Biochemist: Which surface of the target, a fatty-acyl-CoA synthase from the Terrabacteria group, does this antibody Fv cover?

The target: MIITGGENVYSPEVERVLAEHPDVADVAVIGVPDDRWGESVKAVVQPVDGHSLDPDDLVAYARRRLAGYKVPRSIDVVAEMPRNATGKILKKVLRHPYWPDRAI

The starting design: VH: QVQLVQSGAEVKKPGSSVKVSCKASGGSFSSYAYHWVRQAPGQGLEWMGIIFPYVDYTYYNQRFKGRVTITADESTSTAYMELSSLRSEDTAVYYCARSGERLMSGTAIDVWGQGTLVTVSS VL: DIVMTQTPLSLSVTPGQPASISCRSSQSLLIPLGRNLLHWYLQKPGQSPQLLIYEASNRASGVPDRFSGSGSGTDFTLKISRVEAEDVGVYYCMQGLQMPYTFGQGTKLEIK

Modelled complex:
């Protein structure tokens, strides 16, 4: 669950929409910190092999299919998604740069 | 005090492998990411890869693809780096290092091991 | 890969004088909340690197206040207001935004 501007965004909903794009092989949707909204929606996408993926085209694609607050405010294109041994995408690794660690 | 203590210096022949250990003390081993960085004599720092023990995920710099293996043993709080098919240009000091939970930034490296000199000569 | 370029590569400074080191990245290191994933390290002679500045401008614990970092996006600067003998060594910038993480070439600081 991502909370942006007080609105709840269910990341699997956004992921399902983006995964339907013909140039998207895989997608993970995460929240990142945002000054105005608390969190903002970020999509991390892996293109189909041999395809290029234009982030602006993917945003436009999402805008036609999702309510405005659910549309990713940023998109990262990656060659390879971080996965565990069972093939599950490791969102903790994707979030790592954006969320500061706590003091223990 | 958090410390990373590495295994001792090694002399290797070309074509062989080396495995360097890095024992972490003073904290929760799995709460951090562990990096390997090397430095050839008189040269700069070269990042080799990273392991996230709590999710058992490893990323390797493509420059070492197929030759480097990074592992972790949570029961002994020890990270390992193995470099195979050694060449003379692999002569370097190999550092283990830690980033994550105890800093405001998850990617800043806050603790470094003492370094392990690996010399590759015929 | 994000390329990190440091200038100068070598610097000779009279004790008590200021020093300034530049680091440029091939892409922006700025993330939300105005944070820049650019870190500075000092490697004193014969020692391991040590963290000096994290996220462009935050001094690590125990680092004297004569060290300061600034910059945003692609251009970053490390300043030493009054260089002391203990500041000799090689200074590295590092980007922590995107794997593989990358270092600048290093700047060797010497006392005149």
């Amino acid at each position: 669950m991502i909370i942006t501007g007080g609105e709840n965004v269910y990341s699997p909903e956004v992921e399902r929409v983006l995964a339907e794009h013909p140039d998207v092989a895989d997608v993970a949707v995460i929240g990142v910190p945002d000054d105005r909204w608390g969190e903002s929606v970020k999509a991390v996408v892996q293109p189909v092999d041999g395809h290029s993926l234009d982030p602006d085209d993917l945003v436009a694609y999402a805008r036609r299919r999702l309510a405005g607050y659910k549309v990713p405010r940023s998109i990262d294109v990656v060659a390879e998604m971080p996965r565990n041994a069972t093939g599950k995408i490791l969102k903790k690794v994707l979030r790592h740069p954006y969320w500061p660690d706590r003091a223990i | 005090q958090v410390q990373l203590v590495q295994s001792g210096a090694e002399v290797k022949k070309p074509g062989s492998s080396v495995k360097v250990s890095c024992k972490a003390s003073g904290g929760s081993f799995s709460s951090y990411a562990y990096h390997w960085v090397r430095q050839a004599p008189g040269q700069g720092l070269e990042w080799m890869g990273i392991i996230f023990p709590y999710v058992d995920y490893t990323y390797y710099n493509q420059r070492f693809k197929g030759r480097v293996t990074i592992t972790a043993d949570e029961s002994t709080s020890t990270a390992y780096m193995e470099l195979s098919s050694l060449r003379s240009e692999d002569t370097a000091v190999y550092y283990c290092a830690r980033s994550g939970e105890r800093l405001m930034s998850g990617t800043a490296i806050d603790v470094w091991g003492q370094g392990t000199l690996v010399t590759v000569s015929s | 890969d994000i390329v990190m370029t440091q200038t100068p590569l070598s610097l000779s400074v009279t004790p008590g004088q200021p020093a300034s080191i530049s680091c440029r990245s091939s892409q922006s290191l700025l993330i939300p909340l105005g944070r820049n994933l650019l870190h500075w390290y000092l490697q004193k002679p014969g020692q391991s690197p040590q963290l000096l500045i994290y996220e462009a401008s935050n001094r690590a614990s125990g680092v004297p206040d004569r060290f300061s970092g600034s910059g945003s996006g692609t251009d970053f600067t490390l300043k030493i207001s009054r260089v002391e003998a203990e500041d000799v060594g090689v200074y590295y910038c590092m980007q922590g935004l995107q794997m593989p993480y990358t270092f600048g070439q290093g700047t060797k600081l010497e006392i005149k």

Structural biologist: It covers a helical stretch including K92, V93, H96, P97 and Y98, plus nearby loop and strand residues. All structures and binding effects here are computed, not measured. Antibody residues carry HC or LC for heavy or light chain, numbered sequentially along each; unprefixed residues are the target's.

Biochemist: Estimate whether LC P32->N + LC R35->I improves, impairs, or maintains binding.

Structural biologist: It likely impairs binding severely. In CDR-L1, LC P32 rests against Y98, while LC R35 hydrogen-bonds to that residue's backbone. Isoleucine's side chain cannot make such a bond, but the variant has no reliable pose, and I can't apportion the blame.

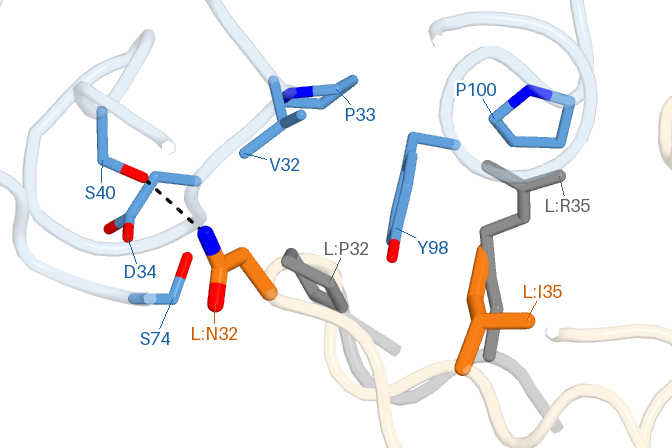
LC P32->N + LC R35->I near target P33, Y98 and P100, with old side chains gray, new ones orange and target residues blue. Dashes in these pictures mark polar contacts in a single prediction; some don't hold up in repeat predictions, and the text doesn't count them.

Biochemist: Can I order LC Y101->L without worrying about losing binding?

Structural biologist: Yes, predicted binding holds steady. LC Y101, in CDR-L3, only grazes H96, and leucine makes no lasting contact, so the ring seems dispensable. The starting design stays.

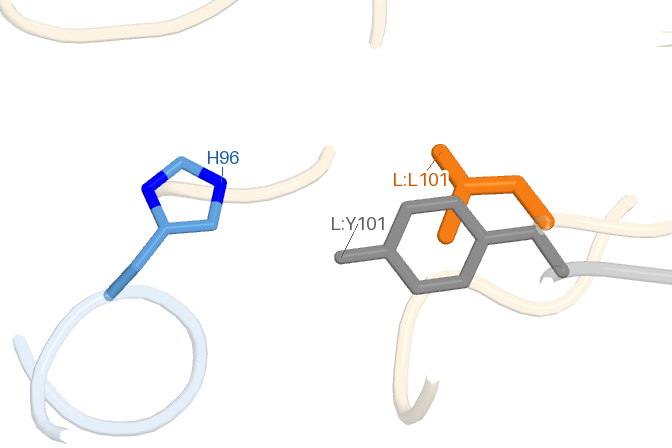
LC Y101->L beside target H96.

Biochemist: Would HC Y57->L hurt how this binder sticks to the target?

Structural biologist: Yes, it's predicted to hurt badly. HC Y57, in CDR-H2, lies across P82, L90 and V93. Leucine is hydrophobic too, but may lack the breadth to cover that patch. The variant can't be placed confidently.

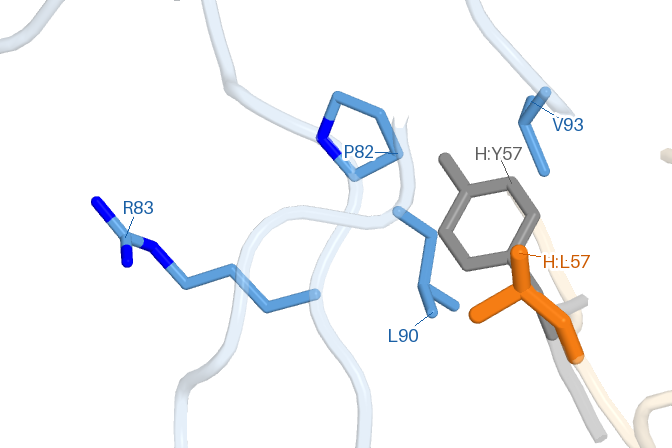
HC Y57->L with target P82, L90 and V93.

Biochemist: What's your estimate for LC I31->M?

Structural biologist: A large predicted loss. LC I31 sits against Y98, and methionine leaves the binding mode uncertain. A compact, branched side chain may fit there better than a long, flexible one.

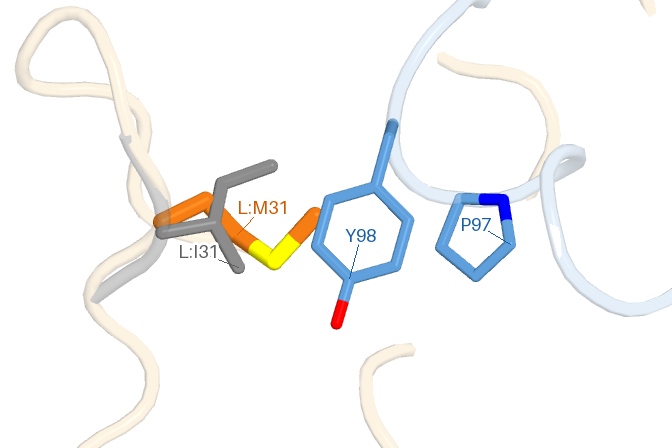
LC I31->M near target P97 and Y98.

Biochemist: Can I safely order HC G106->S?

Structural biologist: Yes, binding is predicted to improve. HC G106, in CDR-H3, hydrogen-bonds to H96 through its backbone. Serine keeps that bond, adds another to the backbone of H96 and nestles against the residue, apparently using space glycine leaves empty. This becomes the best design so far.

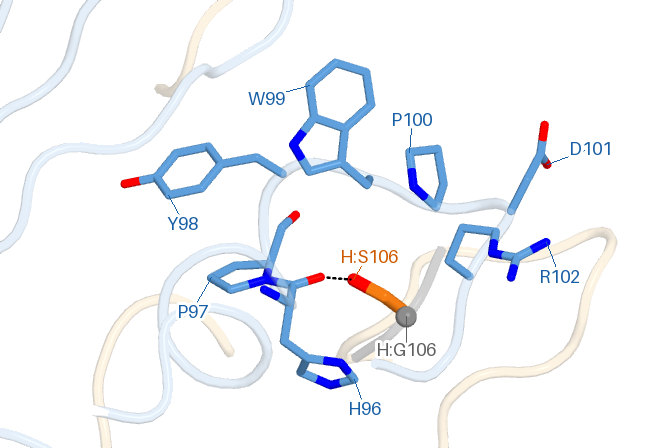
HC G106->S with target H96, P97 and P100.

Biochemist: From there, would HC S106->L hurt?

Structural biologist: Yes, predicted binding drops. Leucine retains the backbone bond and touches H96 and P100, but loses the hydroxyl's bond. Either that loss or the added bulk could be responsible. Serine stays.

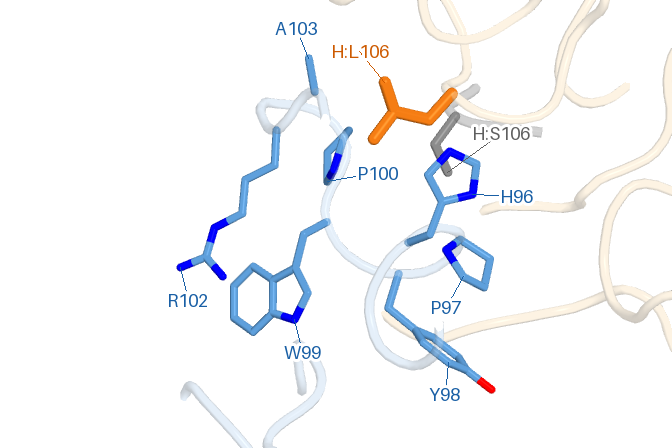
HC S106->L near target H96 and P100.

Biochemist: Does HC F52->T improve, impair, or maintain binding?

Structural biologist: It's expected to impair it. HC F52, in CDR-H2, contacts V93, H96 and I104, whereas threonine holds none of them, probably being too short. LC P32 picks up V32, without making good the loss.

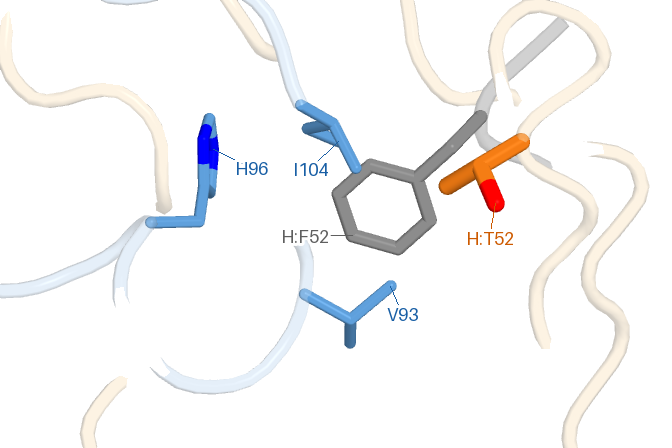
HC F52->T with target V93, H96 and I104.

Biochemist: Could I order HC S106->A without losing binding?

Structural biologist: Yes, computed binding is about the same. Alanine keeps the backbone bond and the packing with H96. Since it has no hydroxyl, serine's advantage over glycine may come mostly from having a small side chain there. The best design so far keeps serine.

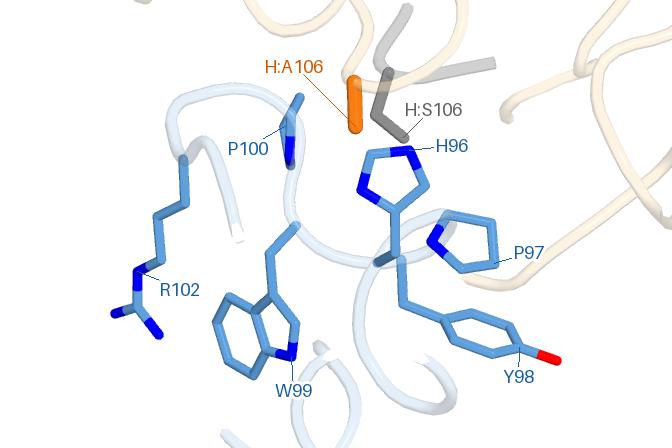
HC S106->A near target H96 and P97.

Biochemist: Would HC Y32->M + LC Y101->H hurt?

Structural biologist: No, the pair is predicted to help, and both mutations carry forward. HC position 32, in CDR-H1, has no stable target contact before or after, and LC H101 lacks even tyrosine's glancing touch on H96. The contacts don't explain the gain, and neither mutation can be credited alone.

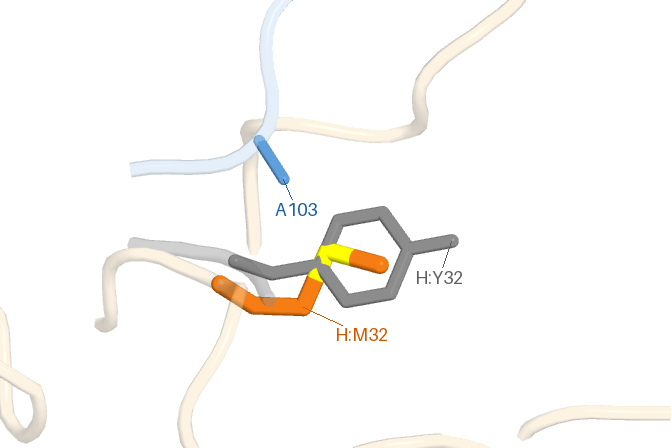
HC Y32->M with target A103.

Biochemist: Estimate the effect of LC I31->W.

Structural biologist: Predicted binding falls sharply. Isoleucine's contact with Y98 gives way to a complex with no dependable pose. Tryptophan and methionine are both hydrophobic, so this position seems to need the right shape as well.

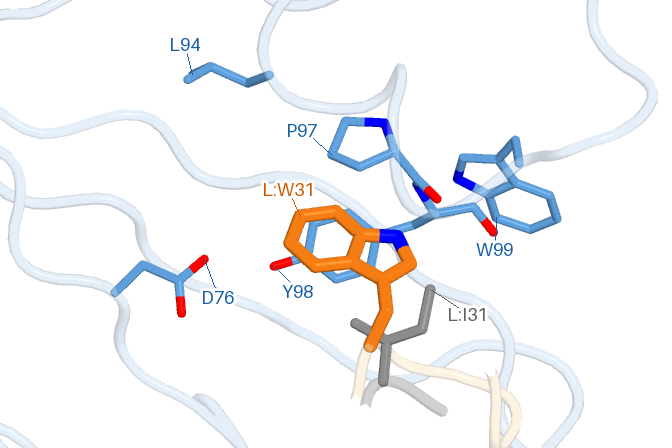
LC I31->W laid onto the earlier design's pose, near target P97, Y98 and W99.

Biochemist: Can I order HC A33->P without worry?

Structural biologist: Yes, binding is expected to improve. Alanine in this CDR-H1 position makes no steady contact, while proline reaches H96. HC V55 also gains K92, though HC F52 loses I104. Proline's ring plausibly adds packing and may stiffen the loop. This is now the best design so far.

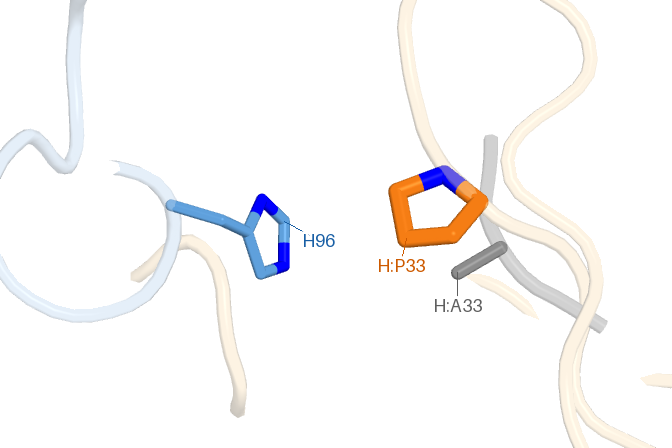
HC A33->P beside target H96.

Biochemist: Would LC L33->E weaken its grip?

Structural biologist: No real effect is predicted. LC L33 lies against target P33, D34 and D35. Glutamate keeps only target P33, adding a bond between their backbones. LC P32 meanwhile leaves Y98 for V32 and D34 and makes a backbone bond with D35. The loop seems to trade contacts evenly, and leucine is retained.

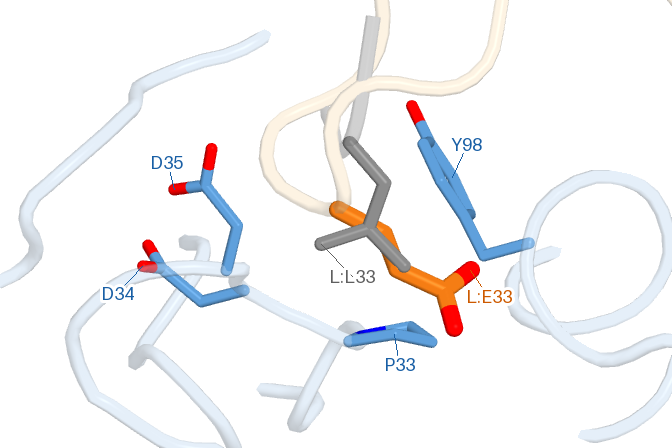
LC L33->E with target P33, D34, D35 and Y98.

Biochemist: Does HC S105->E + LC L37->D improve, impair, or maintain binding?

Structural biologist: It's predicted to impair it greatly. HC S105 only brushes P100, and glutamate merely brushes P100 and D101. LC L37 packs against P97, which aspartate hardly reaches. HC S106 also loses both hydrogen bonds to H96, and HC T107 loses P97. A charge facing nonpolar P97, or another near acidic D101, could be costly, but this trial doesn't separate them.

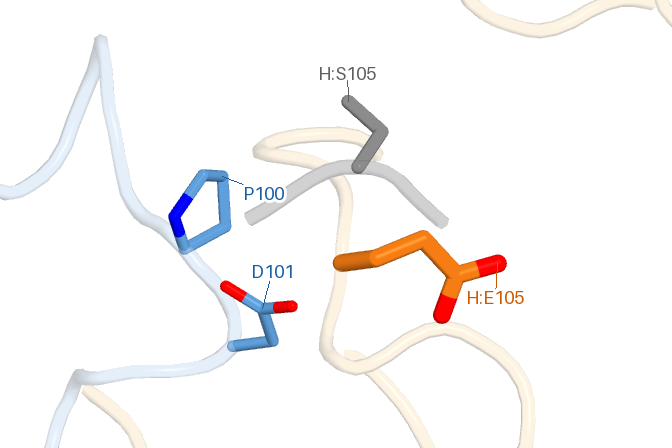
HC S105->E near target P100 and D101.

Biochemist: Is HC V55->R + LC I31->D safe to order?

Structural biologist: No, expect a steep drop in binding. HC V55 contacts L90 and K92, and LC I31 contacts Y98; the variant has no trustworthy pose. Both mutations put charge where nonpolar side chains packed, and arginine might repel K92. Either could do the damage.

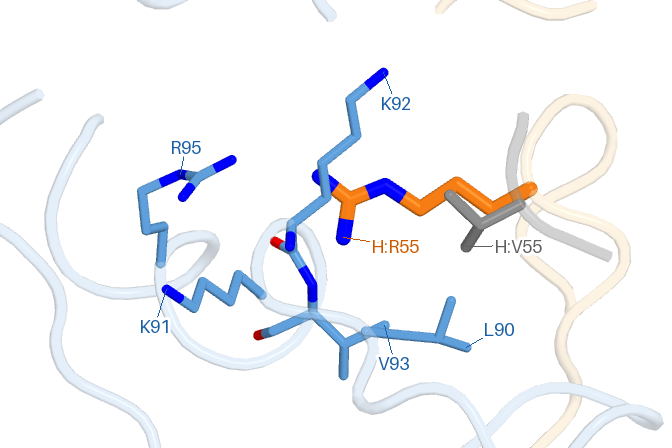
HC V55->R laid onto the earlier design's pose, near target L90 and K92.

Biochemist: Would HC S106->L hurt in the best design so far, now that other positions have changed?

Structural biologist: No, this time predicted binding is about level. Leucine again loses the hydroxyl's bond and keeps the backbone one, but now contacts D101 and R102 besides H96 and P100. R102 also gains a backbone bond from HC S31 and packing from HC Y54, while HC M104 meets P100. These additions may offset leucine's earlier cost. Serine still stays.

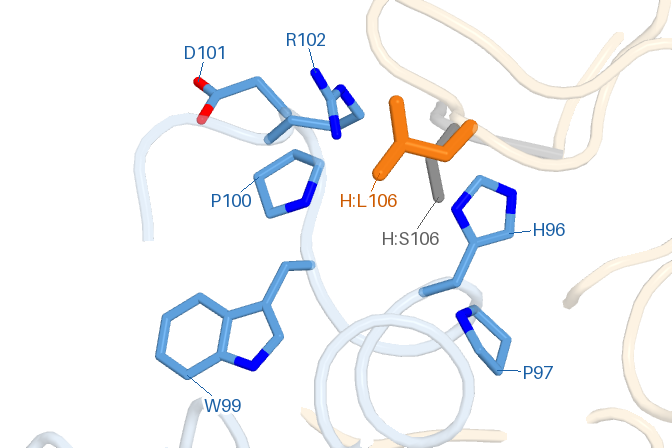
HC S106->L with target H96, P100, D101 and R102.

Biochemist: What's your estimate for HC S106->G + LC P32->N?

Structural biologist: Weaker predicted binding. Glycine keeps only the backbone bond to H96, and asparagine swaps proline's packing on Y98 for a hydrogen bond to the backbone of target P33. Undoing the serine gain probably contributes, but asparagine's share is unknown.

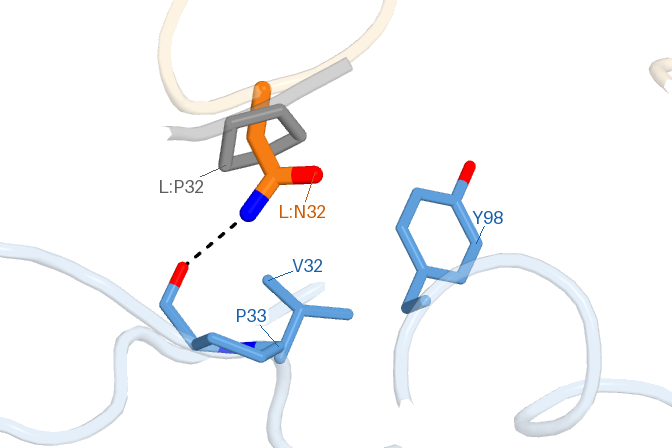
LC P32->N near target V32, P33 and Y98.

Biochemist: Which design ranks highest overall?

Structural biologist: The one carrying HC Y32->M + HC A33->P + HC G106->S + LC Y101->H. It's predicted to bind far better than the start, with moderate confidence in the modelled interface.

Its sequence: VH: QVQLVQSGAEVKKPGSSVKVSCKASGGSFSSMPYHWVRQAPGQGLEWMGIIFPYVDYTYYNQRFKGRVTITADESTSTAYMELSSLRSEDTAVYYCARSGERLMSSTAIDVWGQGTLVTVSS VL: DIVMTQTPLSLSVTPGQPASISCRSSQSLLIPLGRNLLHWYLQKPGQSPQLLIYEASNRASGVPDRFSGSGSGTDFTLKISRVEAEDVGVYYCMQGLQMPHTFGQGTKLEIK

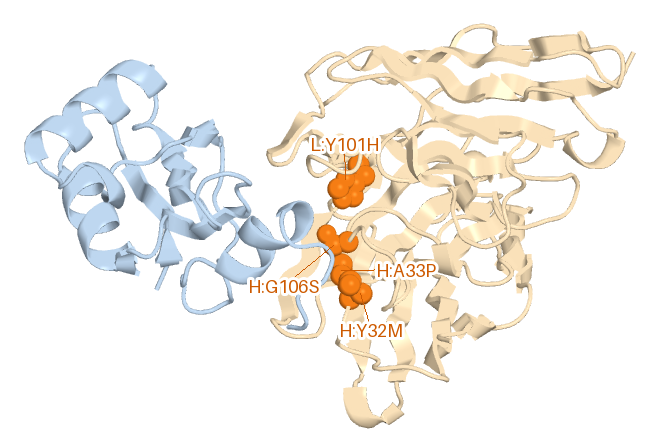
The whole final complex, with the target pale blue, the binder pale orange and side chains that differ from the start as orange spheres.

Biochemist: So what does this target want from a binder?

Structural biologist: The predictions favor close packing around H96, from HC P33, aromatic HC F52, and serine or alanine at HC 106 with its backbone bond intact. Glycine there does less well, and leucine's effect depends on the rest of the design. They also favor the broad ring of HC Y57 over P82, L90 and V93, and compact, branched LC I31 against Y98.

The case for nonpolar HC V55, LC P32 and LC L37, and for hydrogen-bonding LC R35, is weaker because it rests on paired mutations. LC positions 33 and 101 look more tolerant. The predictions argue against shrinking HC F52 or HC Y57, lengthening or enlarging LC I31 and, more tentatively, putting charge against L90, P97 or Y98.